Antibody substitutions at the interface with a HigA antidote protein

The target is the HigA family addiction module antidote protein from Pararobbsia silviterrae.

Target sequence: MANSEFIHPGVIVRQHCLERFNLSVTEAAAALGVSRQALTNLLGGKASISPEMALRLDKAFGGGAETWLQRQLLHDLAKARLRLNELNGVRMVTEQQSSLF

Starting antibody Fv, with VH and VL each numbered sequentially: VH: EVQLVESGGGLVQPGGSLRLSCAASGYNVRSAADHWVRQAPGKGLEWVGMIIPAFGATRFNPNFKDRFTISADTSKNTAYLQMNSLRAEDTAVYYCATMLIRRPYSDYWGQGTLVTVSS VL: DIQMTQSPSSLSASVGDRVTITCKSSQSLLDELFNRNALAWYQQKPGKAPKLLIYWASTLQSGVPSRFSGSGSGTDFTLTISSLQPEDFATYYCQQFKSPQLTFGQGTKVEIK

Computed backbone of the complex, before any changes:
Amino acid sequence: MANSEFIHPGVIVRQHCLERFNLSVTEAAAALGVSRQALTNLLGGKASISPEMALRLDKAFGGGAETWLQRQLLHDLAKARLRLNELNGVRMVTEQQSSLF
Amino acid sequence: EVQLVESGGGLVQPGGSLRLSCAASGYNVRSAADHWVRQAPGKGLEWVGMIIPAFGATRFNPNFKDRFTISADTSKNTAYLQMNSLRAEDTAVYYCATMLIRRPYSDYWGQGTLVTVSS
Amino acid sequence: DIQMTQSPSSLSASVGDRVTITCKSSQSLLDELFNRNALAWYQQKPGKAPKLLIYWASTLQSGVPSRFSGSGSGTDFTLTISSLQPEDFATYYCQQFKSPQLTFGQGTKVEIK
């Protein structure tokens, strides 16, 4: 089941920035003002879209910096939800449910 | 106000060459992707290719491989379609279209220019 | 590339009729960045350039009458004209923009009966 929230944002960067514009990794990295390795790590899922990278993506390729960050946020949250049963020891800050509610 | 005006169409013999122009006003071609779309008489729309002048990037429909090239002159705010080795099946109205809002669909099309390839 | 198949190729209809045109793509048009389907509908009258009606499958372009609507997702899409008007007799094209290699459906000609 392919859900956009589970797709690493690096896949989306490859599709919307390299393939759409017919650019090599070297050319796209130059357009972003980053090293080839930094872009390769992002494309391979080894790095996240930082706020600075989101601004670079927007200026070079469009899409909106907030949109790029939202894709990263949703991906990170989807991954965390898969591990929800490992969030042991978390309790609500409020009183027990039998109180004033 | 965005306007696109194609020119350079006409009658050409098979094997000939022709260069079409798409003069843009109301936006800077460096901020957009310019597409060429053609329509043979009585037929549907066929994407020819595109250029993104800011990156110098081009992409073509494989059906036109090695015969067509696309370029832009940003100082003249104009995109070009160079067509070589023309064949009768290249007879069509050629449109240019642009994506001013960074979307690969367009409500900005030129009027079209007719290219007729015949002996 | 992504192949687009429209049906019907043509239809005859009267003013006031409800008209439905379908478009199928060879693969999903879901855009992962925007989480929307990358499909547009165009209207074309003889001797004129295409005119954008609908983008992102269901968003009506500014100035387009509300009798036009788009629906569908994934690979199956529909353009509906709820009450056909004289000015709606034209050829309609769907177009995918998921792939950088843009492709159009073959067109649907809507003729007056």

All structures and binding changes described here are computed predictions, not laboratory measurements.

Is VL P100R expected to increase the affinity of the binder for the target?

Prediction: No; a large decrease is expected. In the starting design, which is the first parent, VL Pro100 in CDR-L3 rests against target Arg20. With arginine here, the model cannot place the antibody reliably. A long, positive side chain beside the target's own arginine may bring both crowding and repulsion. Proline stays.

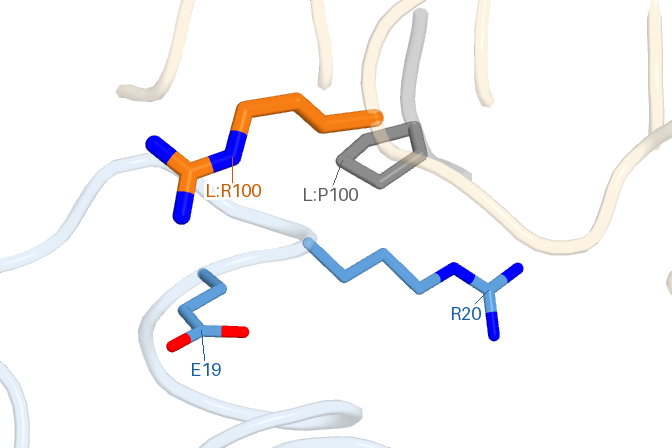
VL P100R, overlaid on the parent's pose near target Glu19 and Arg20, with the old side chain gray, the new one orange and target residues blue. In every panel, a dashed line is a polar contact in that particular model; only those that persist from model to model count as bonds in the text.

Is it true that VH A33I would leave binding to the target unaffected?

Prediction: Yes, essentially unaffected. VH Ala33 in CDR-H1 has no consistent contact with the target, whereas isoleucine reaches target Phe21. An aliphatic group suits an aromatic ring, but VH Ile52 already touches this one, so further coverage may add little. The substitution is not carried forward.

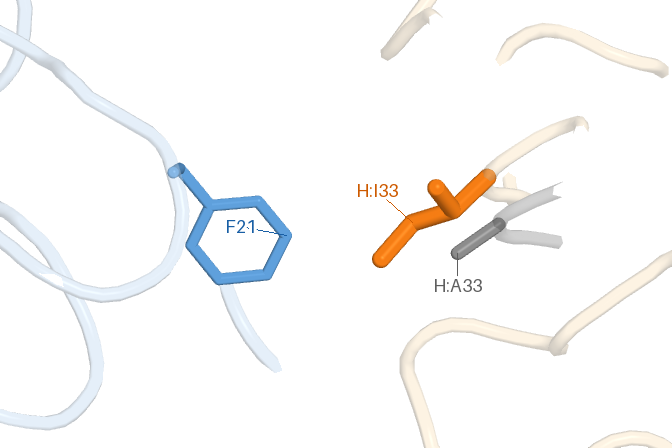
VH A33I beside target Phe21.

Is VL F34Y deleterious to binding of the target?

Prediction: Yes, strongly deleterious. VL Phe34 in CDR-L1 lies against target Gly63, and the tyrosine variant yields no dependable complex. Glycine lets a ring come close to the backbone, which may leave neither room nor a hydrogen-bond partner for an added hydroxyl. The parent keeps phenylalanine.

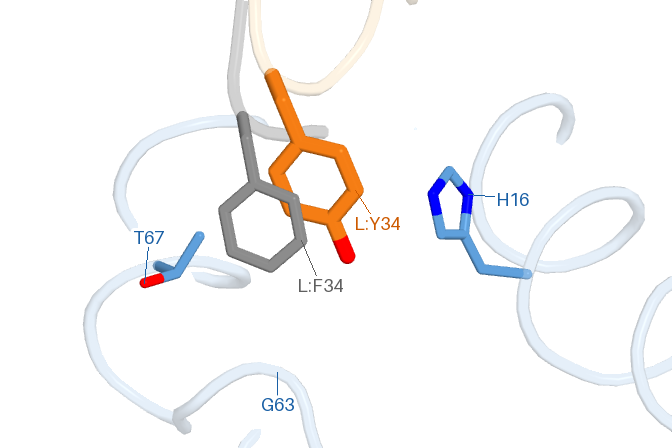
VL F34Y, overlaid on the parent's pose near target His16, Gly63 and Thr67.

Does VL D31Y bring about stronger binding than that of the parent?

Prediction: Yes, much stronger binding results. VL Asp31 in CDR-L1 hydrogen-bonds to His16, on a target helix. Tyrosine also forms a hydrogen bond with that histidine and packs against it as well. The gain plausibly comes from adding an aromatic surface while preserving the polar link. This variant becomes the parent.

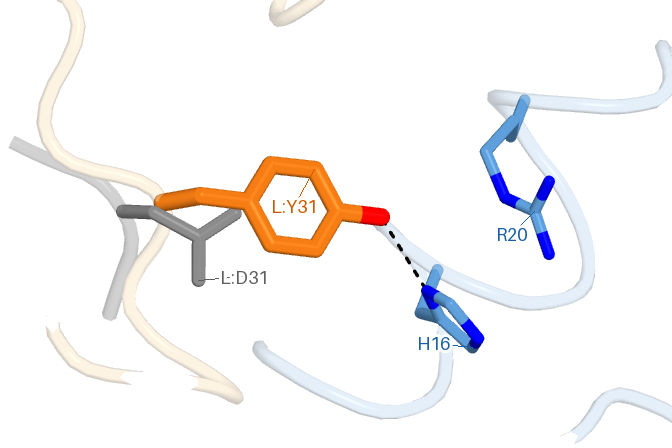
VL D31Y beside target His16 and Arg20.

Is VH I101W expected to increase affinity for the target?

Prediction: No; little change is expected. VH Ile101 in CDR-H3 touches target Phe21 and Phe61, and its backbone hydrogen-bonds to target Arg20. Tryptophan keeps the contacts with the rings but loses that bond. Elsewhere, VH Phe55 reaches target Phe61, while VH Arg102 loses a hydrogen bond to the backbone of target Lys59. The aromatic patch seems to accept the bulk, with gains and losses roughly cancelling. Isoleucine is retained.

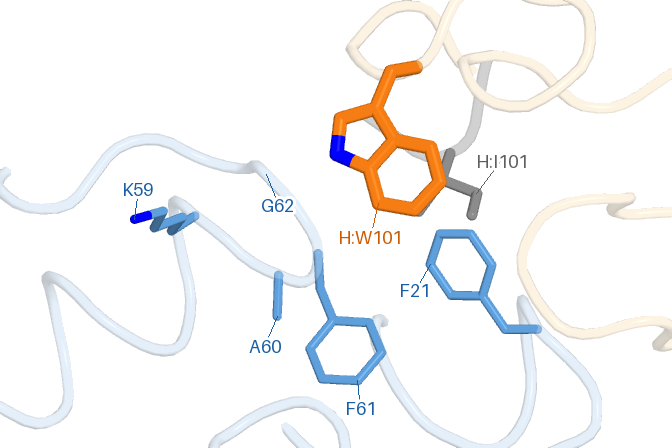
VH I101W among target Phe21, Lys59, Ala60, Phe61 and Gly62.

Is it true that VL P100A would leave binding unaffected?

Prediction: Yes, essentially unaffected. Where proline rests on target Arg20, alanine forms a backbone-to-backbone hydrogen bond with it and touches target Phe21. VH Phe55 also gains contact with target Phe61, and VH Arg59 adds a hydrogen bond to the backbone of target Asn22 and a salt bridge with target Glu27. Why these additions bring no benefit is unclear, though losing proline's rigidity could offset them. The parent is unchanged.

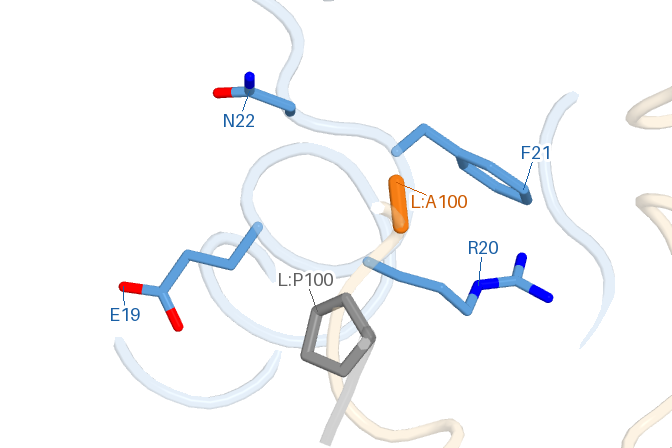
VL P100A near target Glu19, Arg20, Phe21 and Asn22.

Is VH R59F deleterious to binding?

Prediction: No, it is neutral. VH Arg59 in CDR-H2 hydrogen-bonds to the backbone of target Glu19 and lies against target Asn22. Phenylalanine cannot make that bond, but spreads across target Arg20, Phe21 and Asn22. Broader packing apparently compensates for the lost polar contact. Arginine remains in place.

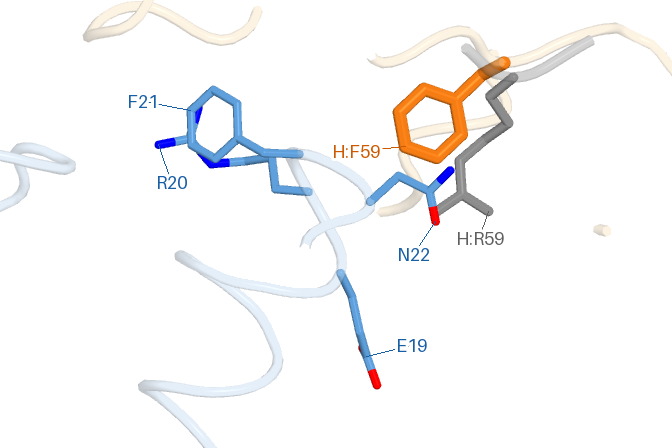
VH R59F alongside target Glu19, Arg20, Phe21 and Asn22.

Does VL L33F bring about stronger binding than that of the parent?

Prediction: No, binding weakens sharply. VL Leu33 in CDR-L1 nestles among target Ile12, His16, Thr67 and Trp68, and its backbone hydrogen-bonds to target Arg71. Phenylalanine touches all of these and target Gly63 too, but the hydrogen bond disappears, and neighbouring VL Glu32 loses contact with target Ile12. The larger, flat ring probably fits this largely hydrophobic pocket poorly and shifts the loop. Leucine is kept.

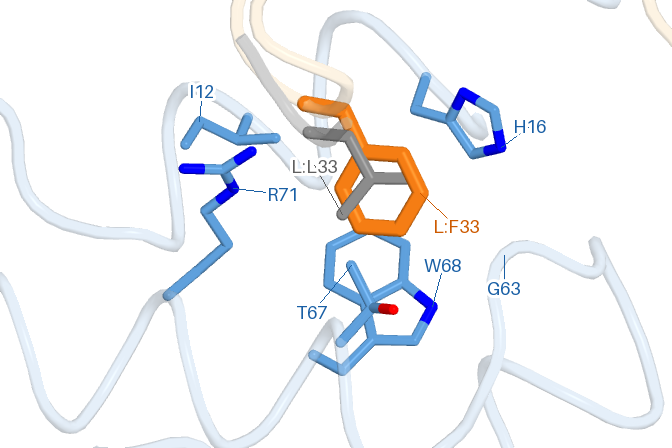
VL L33F among target Ile12, His16, Gly63, Thr67, Trp68 and Arg71.

Is VL Y31W expected to increase affinity for the target?

Prediction: No; a large decrease is expected. Tryptophan packs against target His16 and Arg20 but lacks the hydrogen bond that tyrosine makes to the histidine. The backbone of VL Lys98 gains a hydrogen bond to target Arg20, while that of VH Ile101 loses one. A bigger ring system seems a poor replacement for a well-placed hydroxyl. Tyrosine stays.

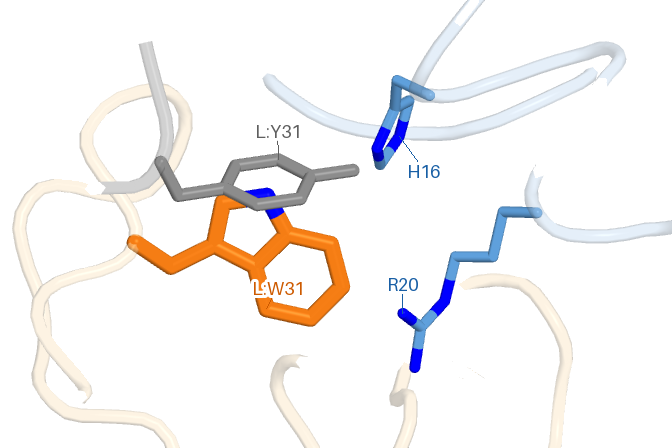
VL Y31W beside target His16 and Arg20.

Is it true that VL P100N would leave binding unaffected?

Prediction: Yes, essentially unaffected. Asparagine preserves proline's contact with target Arg20 and adds a hydrogen bond to the backbone of target Glu19. Together with the alanine result, this suggests that the position tolerates small, uncharged side chains without rewarding extra hydrogen bonds. The substitution is not adopted.

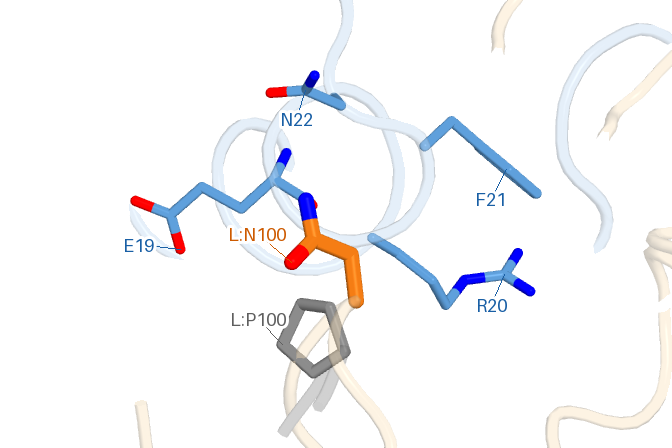
VL P100N near target Glu19, Arg20, Phe21 and Asn22.

Is VL L33I deleterious to binding?

Prediction: Yes, strongly deleterious. Isoleucine still touches target Ile12, Thr67 and Trp68, but loses leucine's contact with target His16 and its backbone hydrogen bond to target Arg71. New hydrogen bonds, from VL Tyr31 to target Arg20 and from the VL Glu32 backbone to target Arg71, do not make up the difference. As the side chains are isomers, the likely cause is shape, with isoleucine branching closer to the backbone. The parent keeps leucine.

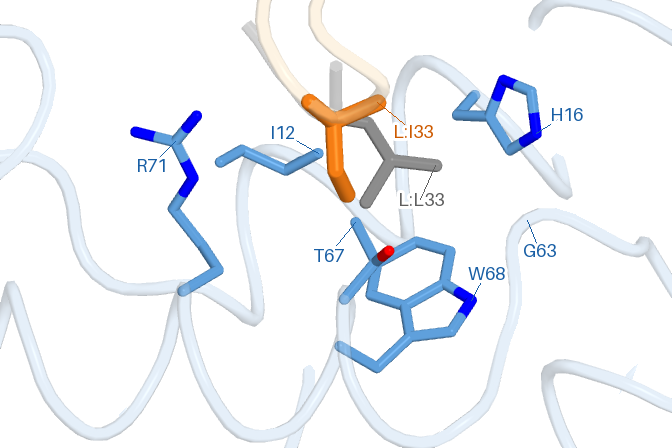
VL L33I among target Ile12, His16, Gly63, Thr67, Trp68 and Arg71.

Does VL L33E bring about stronger binding than that of the parent?

Prediction: No, binding weakens greatly. The model finds no convincing arrangement for this complex. Glutamate would put a carboxylate where leucine meets target Ile12 and Trp68, and burying that charge is probably costly even with target Arg71 nearby. The variant is set aside.

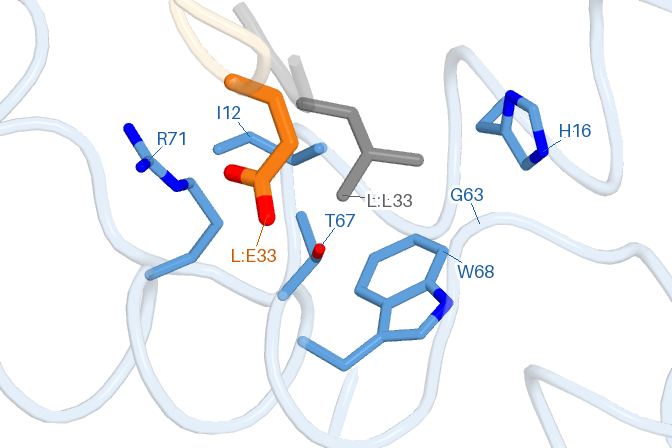
VL L33E, overlaid on the parent's pose among target Ile12, His16, Gly63, Thr67, Trp68 and Arg71.

Is VL Y31F expected to increase affinity for the target?

Prediction: No; a large decrease is expected. Phenylalanine still packs on target His16 but has no hydroxyl to hydrogen-bond with it. VL Phe34 also loses contact with that histidine, and VH Arg102 loses its bond to the target Lys59 backbone, although VH Phe55 reaches target Phe61. Aspartate offers the hydrogen bond alone, and phenylalanine and tryptophan only packing, so tyrosine's advantage appears to lie in supplying both. It is retained.

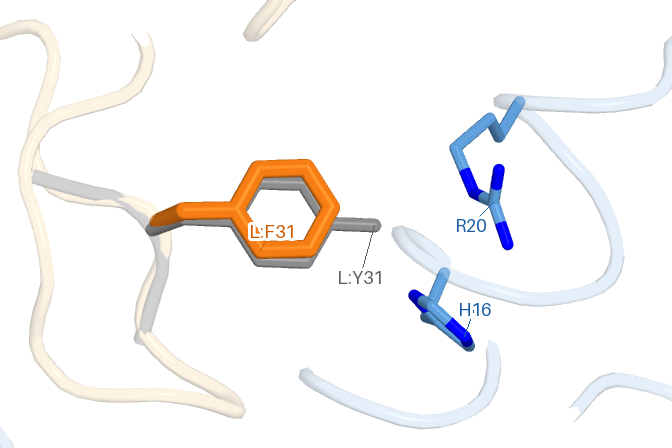
VL Y31F beside target His16 and Arg20.

Is it true that VH I52V would leave binding unaffected?

Prediction: No, binding would rise. VH Ile52 in CDR-H2 packs against target Phe21, and so does valine, which is one carbon smaller. The contacts do not explain the improvement, though a shorter side chain might let the ring settle more comfortably. This variant becomes the parent.

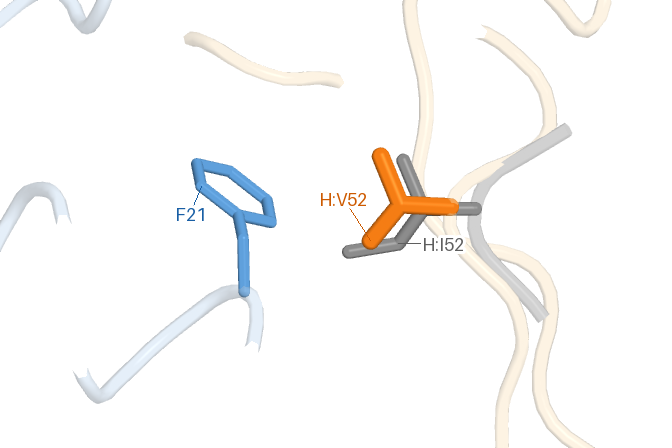
VH I52V beside target Phe21.

Is VL P100D deleterious to binding?

Prediction: Yes, strongly deleterious. In the current parent, proline touches target Glu19 and Arg20; with aspartate, no trustworthy binding arrangement emerges. Similarly sized asparagine is tolerated in the previous parent, which points to charge, perhaps repulsion from target Glu19. Given the arginine result, this spot seems to suit neither sign. Proline stays.

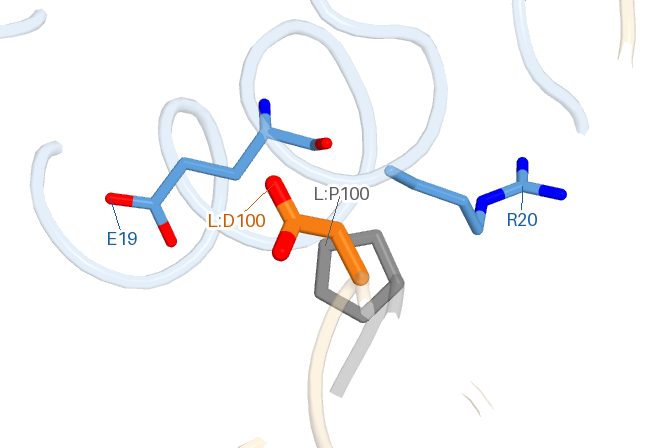
VL P100D, overlaid on the parent's pose near target Glu19 and Arg20.

The best design overall carries VL D31Y/VH I52V. It has a confidently modelled interface and is predicted to bind much more strongly than the starting antibody.

Final sequence: VH: EVQLVESGGGLVQPGGSLRLSCAASGYNVRSAADHWVRQAPGKGLEWVGMIVPAFGATRFNPNFKDRFTISADTSKNTAYLQMNSLRAEDTAVYYCATMLIRRPYSDYWGQGTLVTVSS VL: DIQMTQSPSSLSASVGDRVTITCKSSQSLLYELFNRNALAWYQQKPGKAPKLLIYWASTLQSGVPSRFSGSGSGTDFTLTISSLQPEDFATYYCQQFKSPQLTFGQGTKVEIK

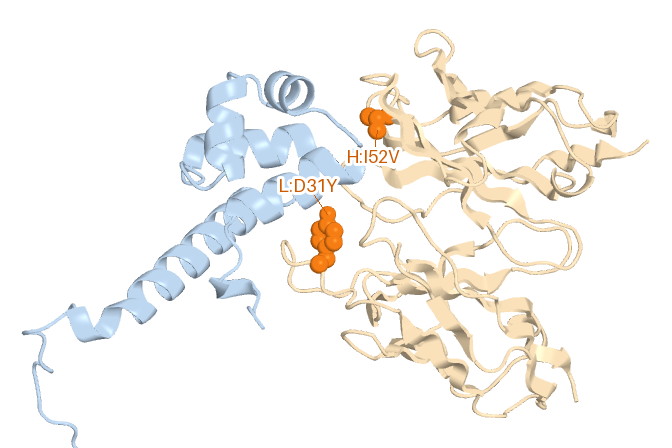
The final complex, with the target pale blue, the binder pale orange and the side chains that differ from the start as orange spheres.

What does this target want from a binder?

The predictions favor a closely fitted CDR-L1. Tyrosine at VL 31 gives target His16 both a ring and a hydrogen bond. Leucine at VL 33 suits the pocket of target Ile12, His16, Thr67 and Trp68, and phenylalanine at VL 34 covers target His16 and Gly63. Even close substitutes, namely phenylalanine at 31, isoleucine at 33 and tyrosine at 34, are expected to weaken binding greatly.

Around target Phe21, they favor modest hydrophobic side chains: VH Ala33, Met50 and especially Val52. Extra bulk at VH 33 or 101 brings no predicted gain. VH Phe55 against target Leu23, Glu27 and Ala31, the VH Thr58 backbone bond to target Asn22 and the VH Arg102 salt bridge with target Asp58 also support the modelled interface, though no trial varies these positions. VH 59 accepts arginine or phenylalanine.

Beside target Glu19 and Arg20, the predictions favor a small, uncharged residue at VL 100. The things to avoid are charge at that position, charge or extra bulk at VL 33, and trading the hydroxyl at VL 31 for packing alone.